# Fitting a nanobody to a helical face of a hemerythrin-like protein

A helical surface that mixes charged and nonpolar side chains poses a double problem. A binder must cover the nonpolar patches while leaving nearby charges either paired or exposed to water. Here a nanobody met such a surface on a hemerythrin-like domain-containing protein from a Desulfobulbaceae bacterium. All structures and binding effects were computed rather than measured, and may be mistaken.

Target sequence: MNTISIHWTPDLAVGITEIDDQHRQLFSLLADFYTNLQKGAGRDVLAKMLEDLMTYAGQHFIAEEAYLKDHPDLAQHRQQHYSFIKQMNQFERDYLLGNISLSVDMVKYVTNWLQGHISDIDKEFFSSMQSKAE

Starting nanobody: QVQLQESGGGLVQPGGSLRLSCAASGFIFEAAIMRWYRQAPGEEREFVAFIRSAFGSTNYADSVKGRFTISRDNGKNTLYLQMNSLKPEDTAVYFCVASLFKRPDSWGQGTQVTVSS

In silico complex, binder last:
Amino acid sequence: MNTISIHWTPDLAVGITEIDDQHRQLFSLLADFYTNLQKGAGRDVLAKMLEDLMTYAGQHFIAEEAYLKDHPDLAQHRQQHYSFIKQMNQFERDYLLGNISLSVDMVKYVTNWLQGHISDIDKEFFSSMQSKAE
Amino acid sequence: QVQLQESGGGLVQPGGSLRLSCAASGFIFEAAIMRWYRQAPGEEREFVAFIRSAFGSTNYADSVKGRFTISRDNGKNTLYLQMNSLKPEDTAVYFCVASLFKRPDSWGQGTQVTVSS
Repeated sequence: MNTISIHWTPDLAVGITEIDDQHRQLFSLLADFYTNLQKGAGRDVLAKMLEDLMTYAGQHFIAEEAYLKDHPDLAQHRQQHYSFIKQMNQFERDYLLGNISLSVDMVKYVTNWLQGHISDIDKEFFSSMQSKAE
Repeated sequence: QVQLQESGGGLVQPGGSLRLSCAASGFIFEAAIMRWYRQAPGEEREFVAFIRSAFGSTNYADSVKGRFTISRDNGKNTLYLQMNSLKPEDTAVYFCVASLFKRPDSWGQGTQVTVSS
């Protein structure tokens, strides 16, 4: 069995409680989806779980961008969020049309994107905002 | 309580246009993925289009792509579907659907669209 590591870890913390809680919730939703996918859960169950993941991700990005509203490179950060949502929009469309062959690849994509985005981008942006406020 | 009320359906000739509206209340409209589904007599409900609040990203079923346009006005809590170049196979009841986090989808009552000469 090829397992994907889907865990929030303390080294991903950005130092804002609301945002760190939301990152943890995103990993939890993704882990739940992957577990149910591997168990052979029904199409309706997986569809609702995918909808919940995408709804929460959108709400999270809006909240995160609000915290970063004064960051000079916010537009670049927002573009990364847009590109992710655009890609996930395509995965959801394929799933709604009955093409479920993309589900495992989606989990790998989302996991890698989320870990990389938080560790390489979110942490830098939030650290930069704290230095600016000084 | 979630309330979704569709309007704008009717009888139209092939090649014609209709604009459907869905007035929403009882939830934070910006928090929902808004969708259109349709159901022809004797058929299962069929996905038509959705639009996310985040970035206004949209998707369409292949059968309507290029002819239908989904949009939302968050200031008016209203979802729209502009339907152009209508065909007889577009005849169906059209449903407004709100997808909210960790809640069952909320469905409107539907509005009938009939494309016939």

Numbering runs sequentially along each chain, without an antibody numbering scheme. Each round made several substitutions in the baseline, the best nanobody so far, so no effect can be assigned to one substitution alone.

## The CDR2 and CDR3 loops

Round 1 changed phenylalanine 50 to tryptophan, arginine 52 to lysine and serine 57 to alanine in CDR2, and aspartate 105 to serine in CDR3. Phe50 had packed against the target's Asn89, Glu92 and Leu96, while Arg52 touched Met54, hydrogen-bonded to Asn89 and paired with Glu92. Ser57 had grazed the target, and Asp105 lay near its like-charged Glu51. Predicted affinity fell sharply. No reliable binding orientation emerged, perhaps because two central neighbors changed shape together.

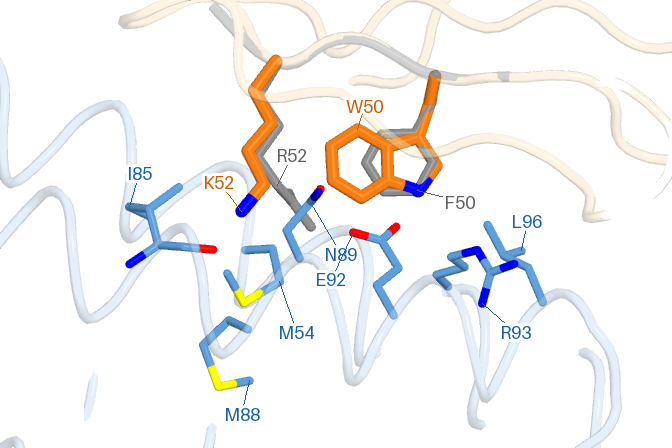
Arginine 52 to lysine and phenylalanine 50 to tryptophan, overlaid on the baseline pose near target Met54, Asn89 and Glu92, with old side chains gray, new ones orange and target residues blue. The close-ups each come from a single predicted structure, whose polar contacts are dashed; the text follows the consensus of the predictions, so the two can differ.

Round 2 changed alanine 54 to threonine, leucine 100 to isoleucine and phenylalanine 101 to leucine. Ala54 had rested on the target's Gly58, the backbone of Leu100 had bonded to Lys48, and Phe101 had covered Leu29, Asp52 and Tyr56. The calculation strongly disfavored the variant. Its placement was uncertain, but leucine may have been a poor replacement for a broad, flat ring.

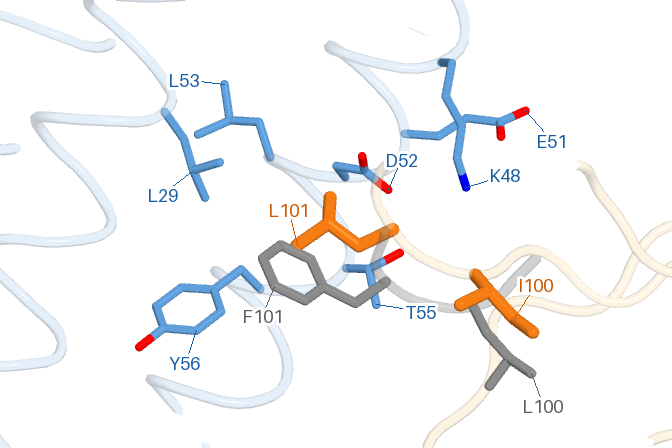
Phenylalanine 101 to leucine and leucine 100 to isoleucine, overlaid on the baseline pose near target Leu29, Lys48, Asp52 and Tyr56.

Round 3 changed leucine 100 to glutamine, phenylalanine 101 to tyrosine and lysine 102 to glycine. These residues flanked and covered the same patch, with the backbone of Lys102 bonded to the target's Asp52. A much weaker binder was expected. The model found no dependable pose, and glycine may have loosened a loop that bound through its backbone.

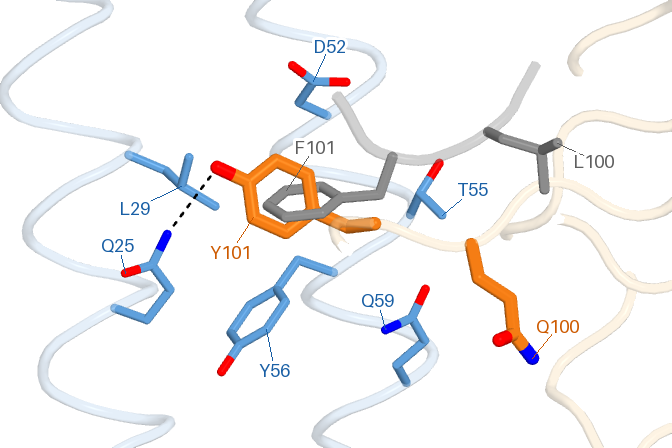
Phenylalanine 101 to tyrosine and leucine 100 to glutamine, with target Gln25, Leu29, Asp52 and Tyr56.

Round 4 changed serine 57 to arginine, serine 99 to leucine, arginine 103 to lysine and aspartate 105 to glycine. Ser57 had brushed the target's Tyr82, Ile85 and Asn89, and Ser99 its Glu51 and Thr55. The backbone of Arg103 had bonded to Lys48, and Asp105 had faced Glu51. The predicted effect was negative. With no settled pose, crowding by the two enlarged side chains remained only a guess.

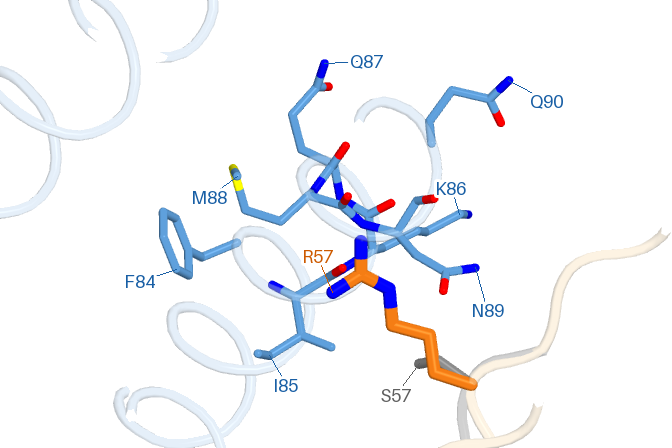
Serine 57 to arginine, overlaid on the baseline pose beside target Ile85, Lys86 and Asn89.

## The target helix bearing Ile85 and Asn89

Round 5 changed glutamate 30 to serine, serine 53 to proline, serine 57 to valine and leucine 100 to glutamate. Glu30 and Ser53 had made no steady contact, Ser57 only a slight one, and Leu100 a backbone bond to the target's Lys48. The modelled interface improved greatly, and all four substitutions entered the baseline.

Val57 now packed on the target's Ile85 and Asn89, plausibly because its branched, nonpolar side chain covered surface that serine had left open. Glu100 kept the backbone bond, and Pro53, though out of contact, may have stiffened CDR2. The gain came although the binder's Arg35 lost its salt bridge to Glu92 and Phe50 loosened from Asn89.

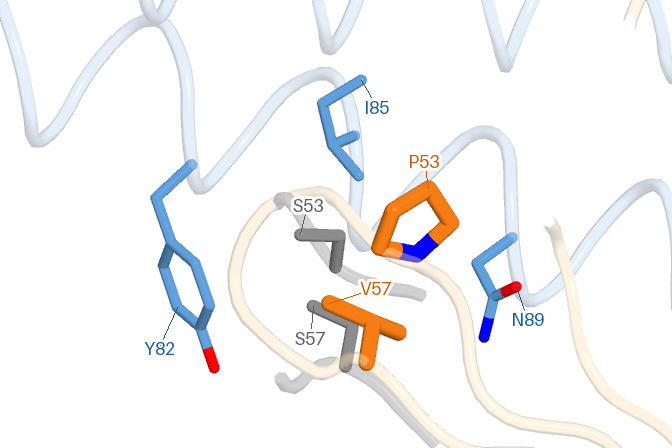
Serine 57 to valine and serine 53 to proline, with target Tyr82, Ile85 and Asn89.

Round 6 changed arginine 52 to isoleucine, phenylalanine 55 to glycine, asparagine 59 to arginine and serine 99 to aspartate. Arg52 and Asn59 had both bonded to the target's Asn89, and Asn59 also lay against Arg93. Phe55 had covered Arg78, His81, Tyr82 and Ile85, while Ser99 skimmed Glu51. Predicted affinity dropped steeply. No trustworthy pose remained; likely burdens included the missing ring and new like charges near the target's Arg93 and Glu51.

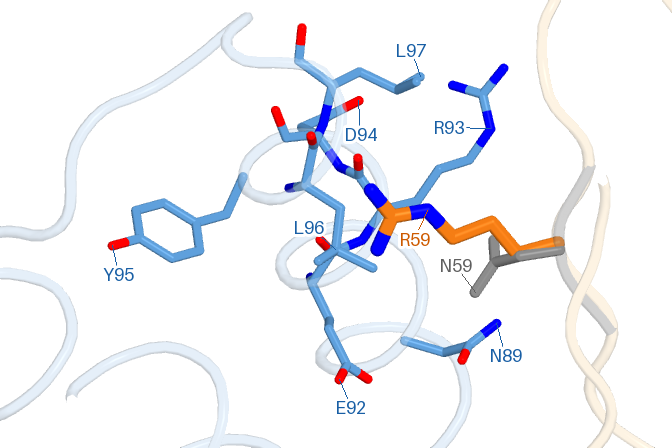
Asparagine 59 to arginine, overlaid on the baseline pose near target Asn89, Glu92 and Arg93.

Round 7 changed arginine 35 to proline, phenylalanines 50 and 55 to leucine, and aspartate 105 to serine. Arg35 had paired with the target's Glu51, near which Asp105 also sat. Phe50 had lightly touched Asn89 and Glu92, and Phe55 had filled its patch around Tyr82. The modelled interface deteriorated badly. The salt bridge vanished, and Leu55 retained only the target's Tyr82 and Ile85. Removing the repulsion at position 105 apparently could not compensate, and proline may also have distorted the backbone.

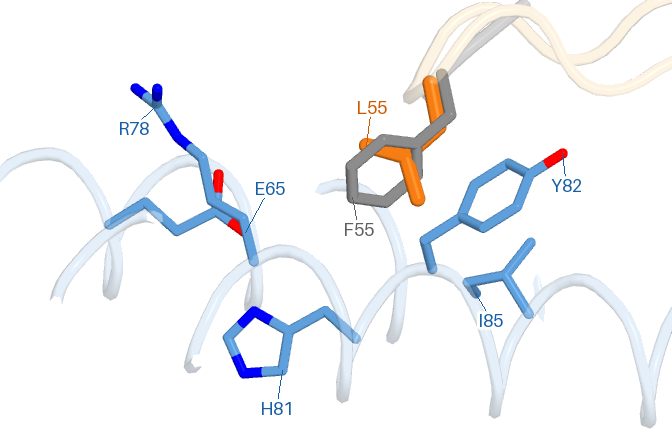
Phenylalanine 55 to leucine, with target Arg78, His81, Tyr82 and Ile85.

Round 8 changed isoleucine 33 to histidine, phenylalanine 55 to leucine and threonine 58 to asparagine. Ile33 had packed on the target's Glu51, Phe55 around Tyr82, and Thr58 had bonded to Asn89 through its backbone. This combination was heavily disfavored by the calculation. His33 and Asn58 made only glancing contacts, Leu55 packed on Ile85 alone, and the binder's Asn59 lost its bond to Asn89. Thinner packing and fewer hydrogen bonds probably both contributed.

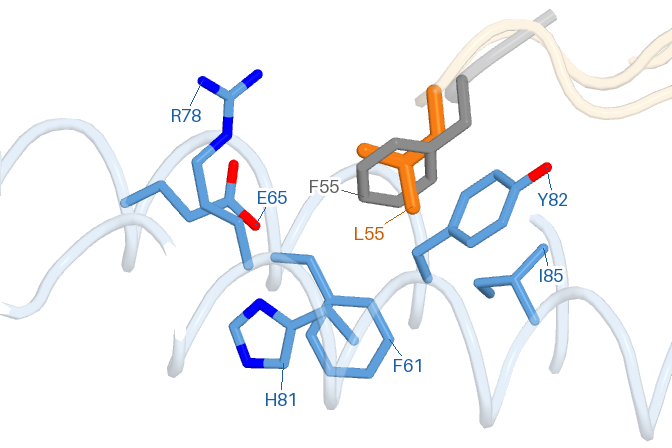
Phenylalanine 55 to leucine, with target Phe61, His81, Tyr82 and Ile85.

## The target patch around Glu51 and Tyr56

Round 9 changed isoleucine 33 to valine, proline 53 to serine, serine 99 to alanine and phenylalanine 101 to tyrosine. Ile33 and, faintly, Ser99 had touched the target's Glu51, Pro53 had no steady partner, and Phe101 had covered Leu29, Asp52 and Tyr56. Predicted affinity fell. Val33 and Ala99 both packed on Glu51, and Tyr101 traded Leu29 for a hydrogen bond to Gln25. The binder's Thr58 and Asn59 lost their bonds to Asn89, which may have outweighed several small gains.

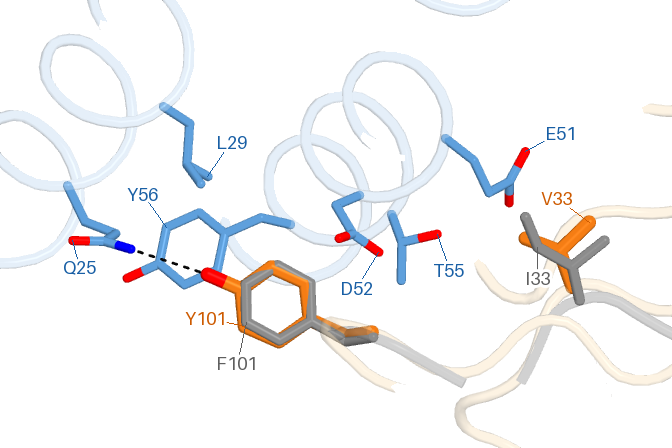
Phenylalanine 101 to tyrosine and isoleucine 33 to valine, with target Gln25, Leu29, Glu51 and Tyr56.

Round 10 changed valine 57 to proline, phenylalanine 101 to threonine and aspartate 105 to asparagine. Val57 had packed on the target's Ile85 and Asn89, Phe101 on the Tyr56 patch, and Asp105 had faced Glu51. The predicted effect was strongly negative. The complex could not be placed reliably, perhaps because both loops had their packing residues disturbed.

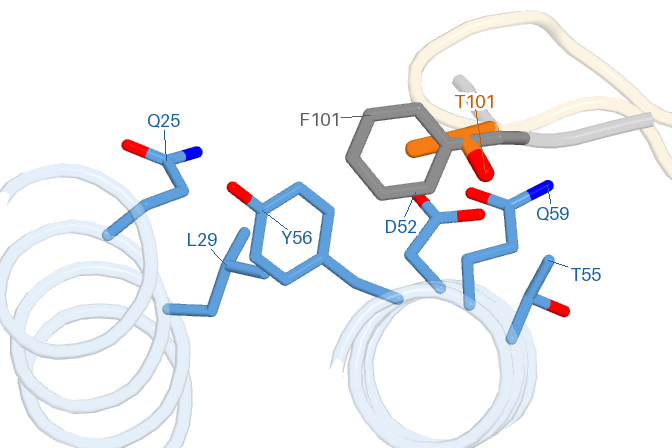
Phenylalanine 101 to threonine, with target Leu29, Asp52 and Tyr56.

Round 11 changed isoleucine 33 to arginine, arginine 35 to leucine, phenylalanine 50 to tryptophan and phenylalanine 101 to threonine. Ile33 and Arg35 had engaged the target's Glu51, Phe50 had brushed Asn89 and Glu92, and Phe101 had reached Leu29. The variant was expected to bind far more weakly. Yet Arg33 paired with Glu51 and Glu92, Trp50 bonded to Asn89, and Thr101 bonded to the target's backbone. Leu35 made no steady contact and Thr101 missed Leu29, but the contacts did not fully explain so large a decline.

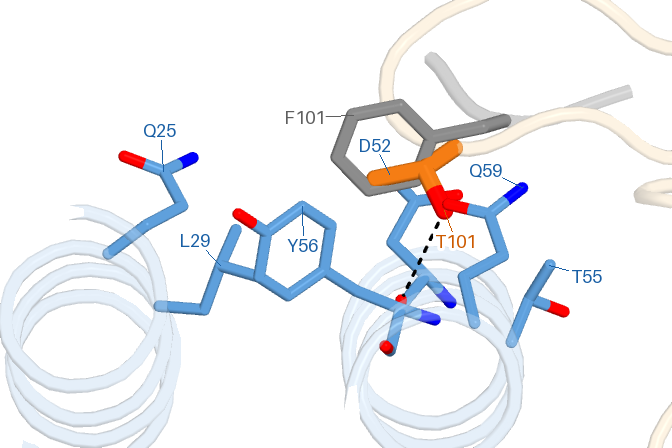
Phenylalanine 101 to threonine, with target Gln25, Leu29, Asp52 and Tyr56.

Round 12 changed valine 57 to serine, serine 99 to alanine and glutamate 100 to glutamine. Val57 had covered the target's Ile85 and Asn89, Ser99 had grazed Glu51, and the backbone of Glu100 had bonded to Lys48. The modelled interface deteriorated severely. Ser57 bonded to Asn89 but no longer packed on Ile85, and the binder's Asn59 lost its own bond. Gln100 kept the backbone contact without the charge. Together with round 5, this suggested a preference for valine at 57, glutamate at 100, or both.

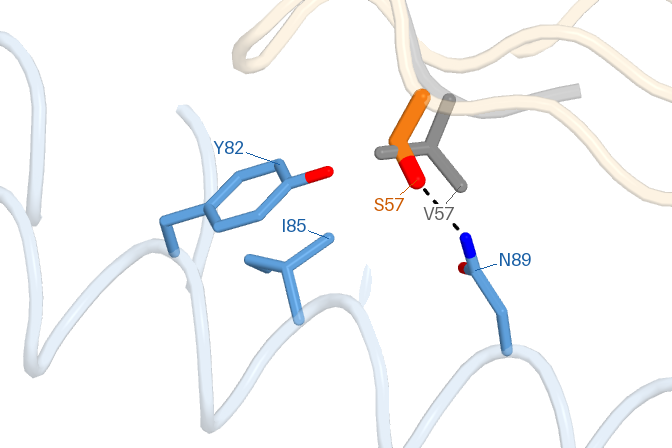
Valine 57 to serine, with target Tyr82, Ile85 and Asn89.

## CDR1 and the center of the interface

Round 13 changed phenylalanine 29 to aspartate, arginine 52 to phenylalanine and aspartate 105 to arginine. Phe29 had lacked a steady partner, Arg52 had engaged the target's Met54, Asn89 and Glu92, and Asp105 had faced Glu51. Predicted affinity rose markedly, and this variant became the baseline.

Asp29 hydrogen-bonded to the target's Gln59, and Arg105 turned a repulsion into a salt bridge with Glu51. Phe52 packed on Met54, Gly58 and Ile85. Glycine leaves room on a helix surface, which a flat ring may have filled better than arginine, lysine or isoleucine could. The binder's other contacts shifted too: Ala31 met Gly58 and Gln59, Ile33 moved onto Met54, and Phe55 now covered Gly58, Phe61, Ile62 and Ile85.

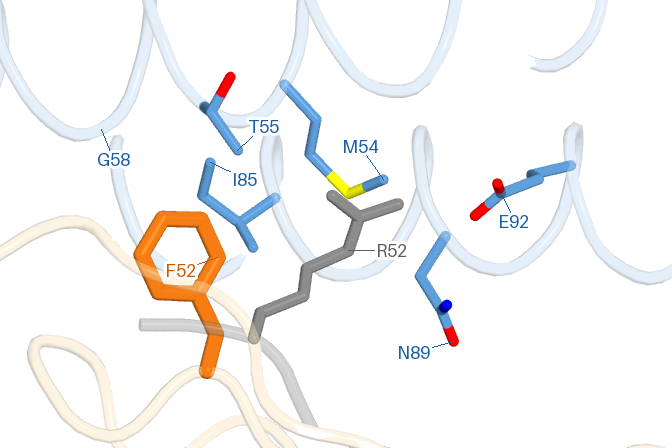
Arginine 52 to phenylalanine, with target Met54, Gly58, Ile85 and Asn89.

Round 14 changed serine 30 to proline, isoleucine 33 to tyrosine and phenylalanine 50 to glutamine. Ser30 had skimmed the target's Ile62, Ile33 had packed on Met54 and Thr55, and Phe50 on Met54 and Asn89. The calculation disfavored the result. Pro30 made no steady contact, while Tyr33 bonded to Asn89 and Glu92 and Gln50 to Asn89. However, Gln50 no longer packed on Met54, and the binder's Phe55 left Gly58 and Ile62. The new hydrogen bonds seemingly did not repay the lost packing.

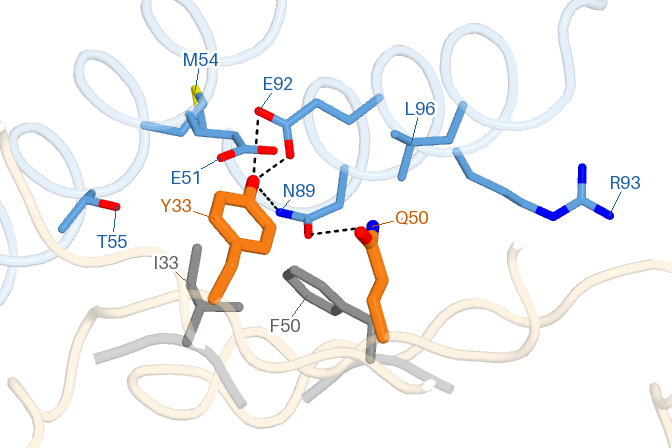
Isoleucine 33 to tyrosine and phenylalanine 50 to glutamine, with target Met54, Thr55, Asn89 and Glu92.

Round 15 changed aspartate 29 to asparagine, arginine 35 to valine, phenylalanine 50 to leucine and phenylalanine 55 to histidine. Asp29 had bonded to the target's Gln59, Arg35 had paired with both Glu51 and Glu92, and the rings had covered the Met54 and Ile62 patches. A weaker binder was expected. Asn29 merely packed on Gln59, Val35 formed no lasting contact, and Leu50 missed Met54. His55 gained a bond to Glu65 but gave up Gly58 and Ile62. Lost charge pairing and nonpolar cover were the likely costs.

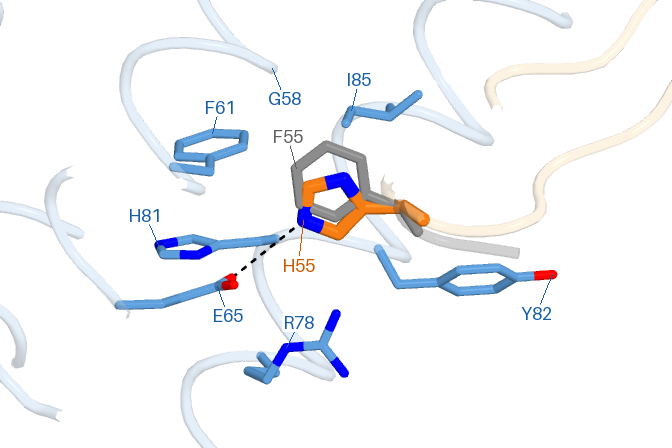
Phenylalanine 55 to histidine, with target Phe61, Glu65, Tyr82 and Ile85.

## What the target wants from a binder

The best design came from round 13 and carried the substitutions of round 5. Its interface was modelled with confidence, and its predicted affinity was far above that of the start.

Final nanobody: QVQLQESGGGLVQPGGSLRLSCAASGFIDSAAIMRWYRQAPGEEREFVAFIFPAFGVTNYADSVKGRFTISRDNGKNTLYLQMNSLKPEDTAVYFCVASEFKRPRSWGQGTQVTVSS

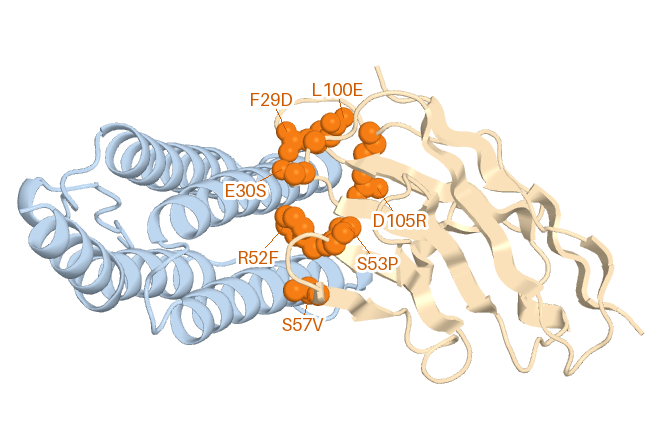
The final complex, with the target pale blue, the binder pale orange and side chains that differ from the start as orange spheres.

The predictions favored nonpolar cover across the target's Met54, Gly58, Phe61, Ile62 and Ile85, supplied by the binder's Ile33, Phe50, Phe52, Phe55 and Val57. They also favored Phe101 against the target's Leu29 and Tyr56. Around this packing, the binder's Arg35 and Arg105 answered the acidic Glu51, with Arg35 also reaching Glu92. Its Asp29 and Asn59 bonded to the target's Gln59 and Asn89, and the CDR3 backbone held Lys48 and Asp52.

Every variant that replaced the binder's Arg35, Phe50, Phe55 or Phe101 was disfavored, although always alongside other substitutions. The predictions therefore argued against shrinking those rings, leaving Glu51 facing a like charge, or trading nonpolar packing for extra hydrogen bonds.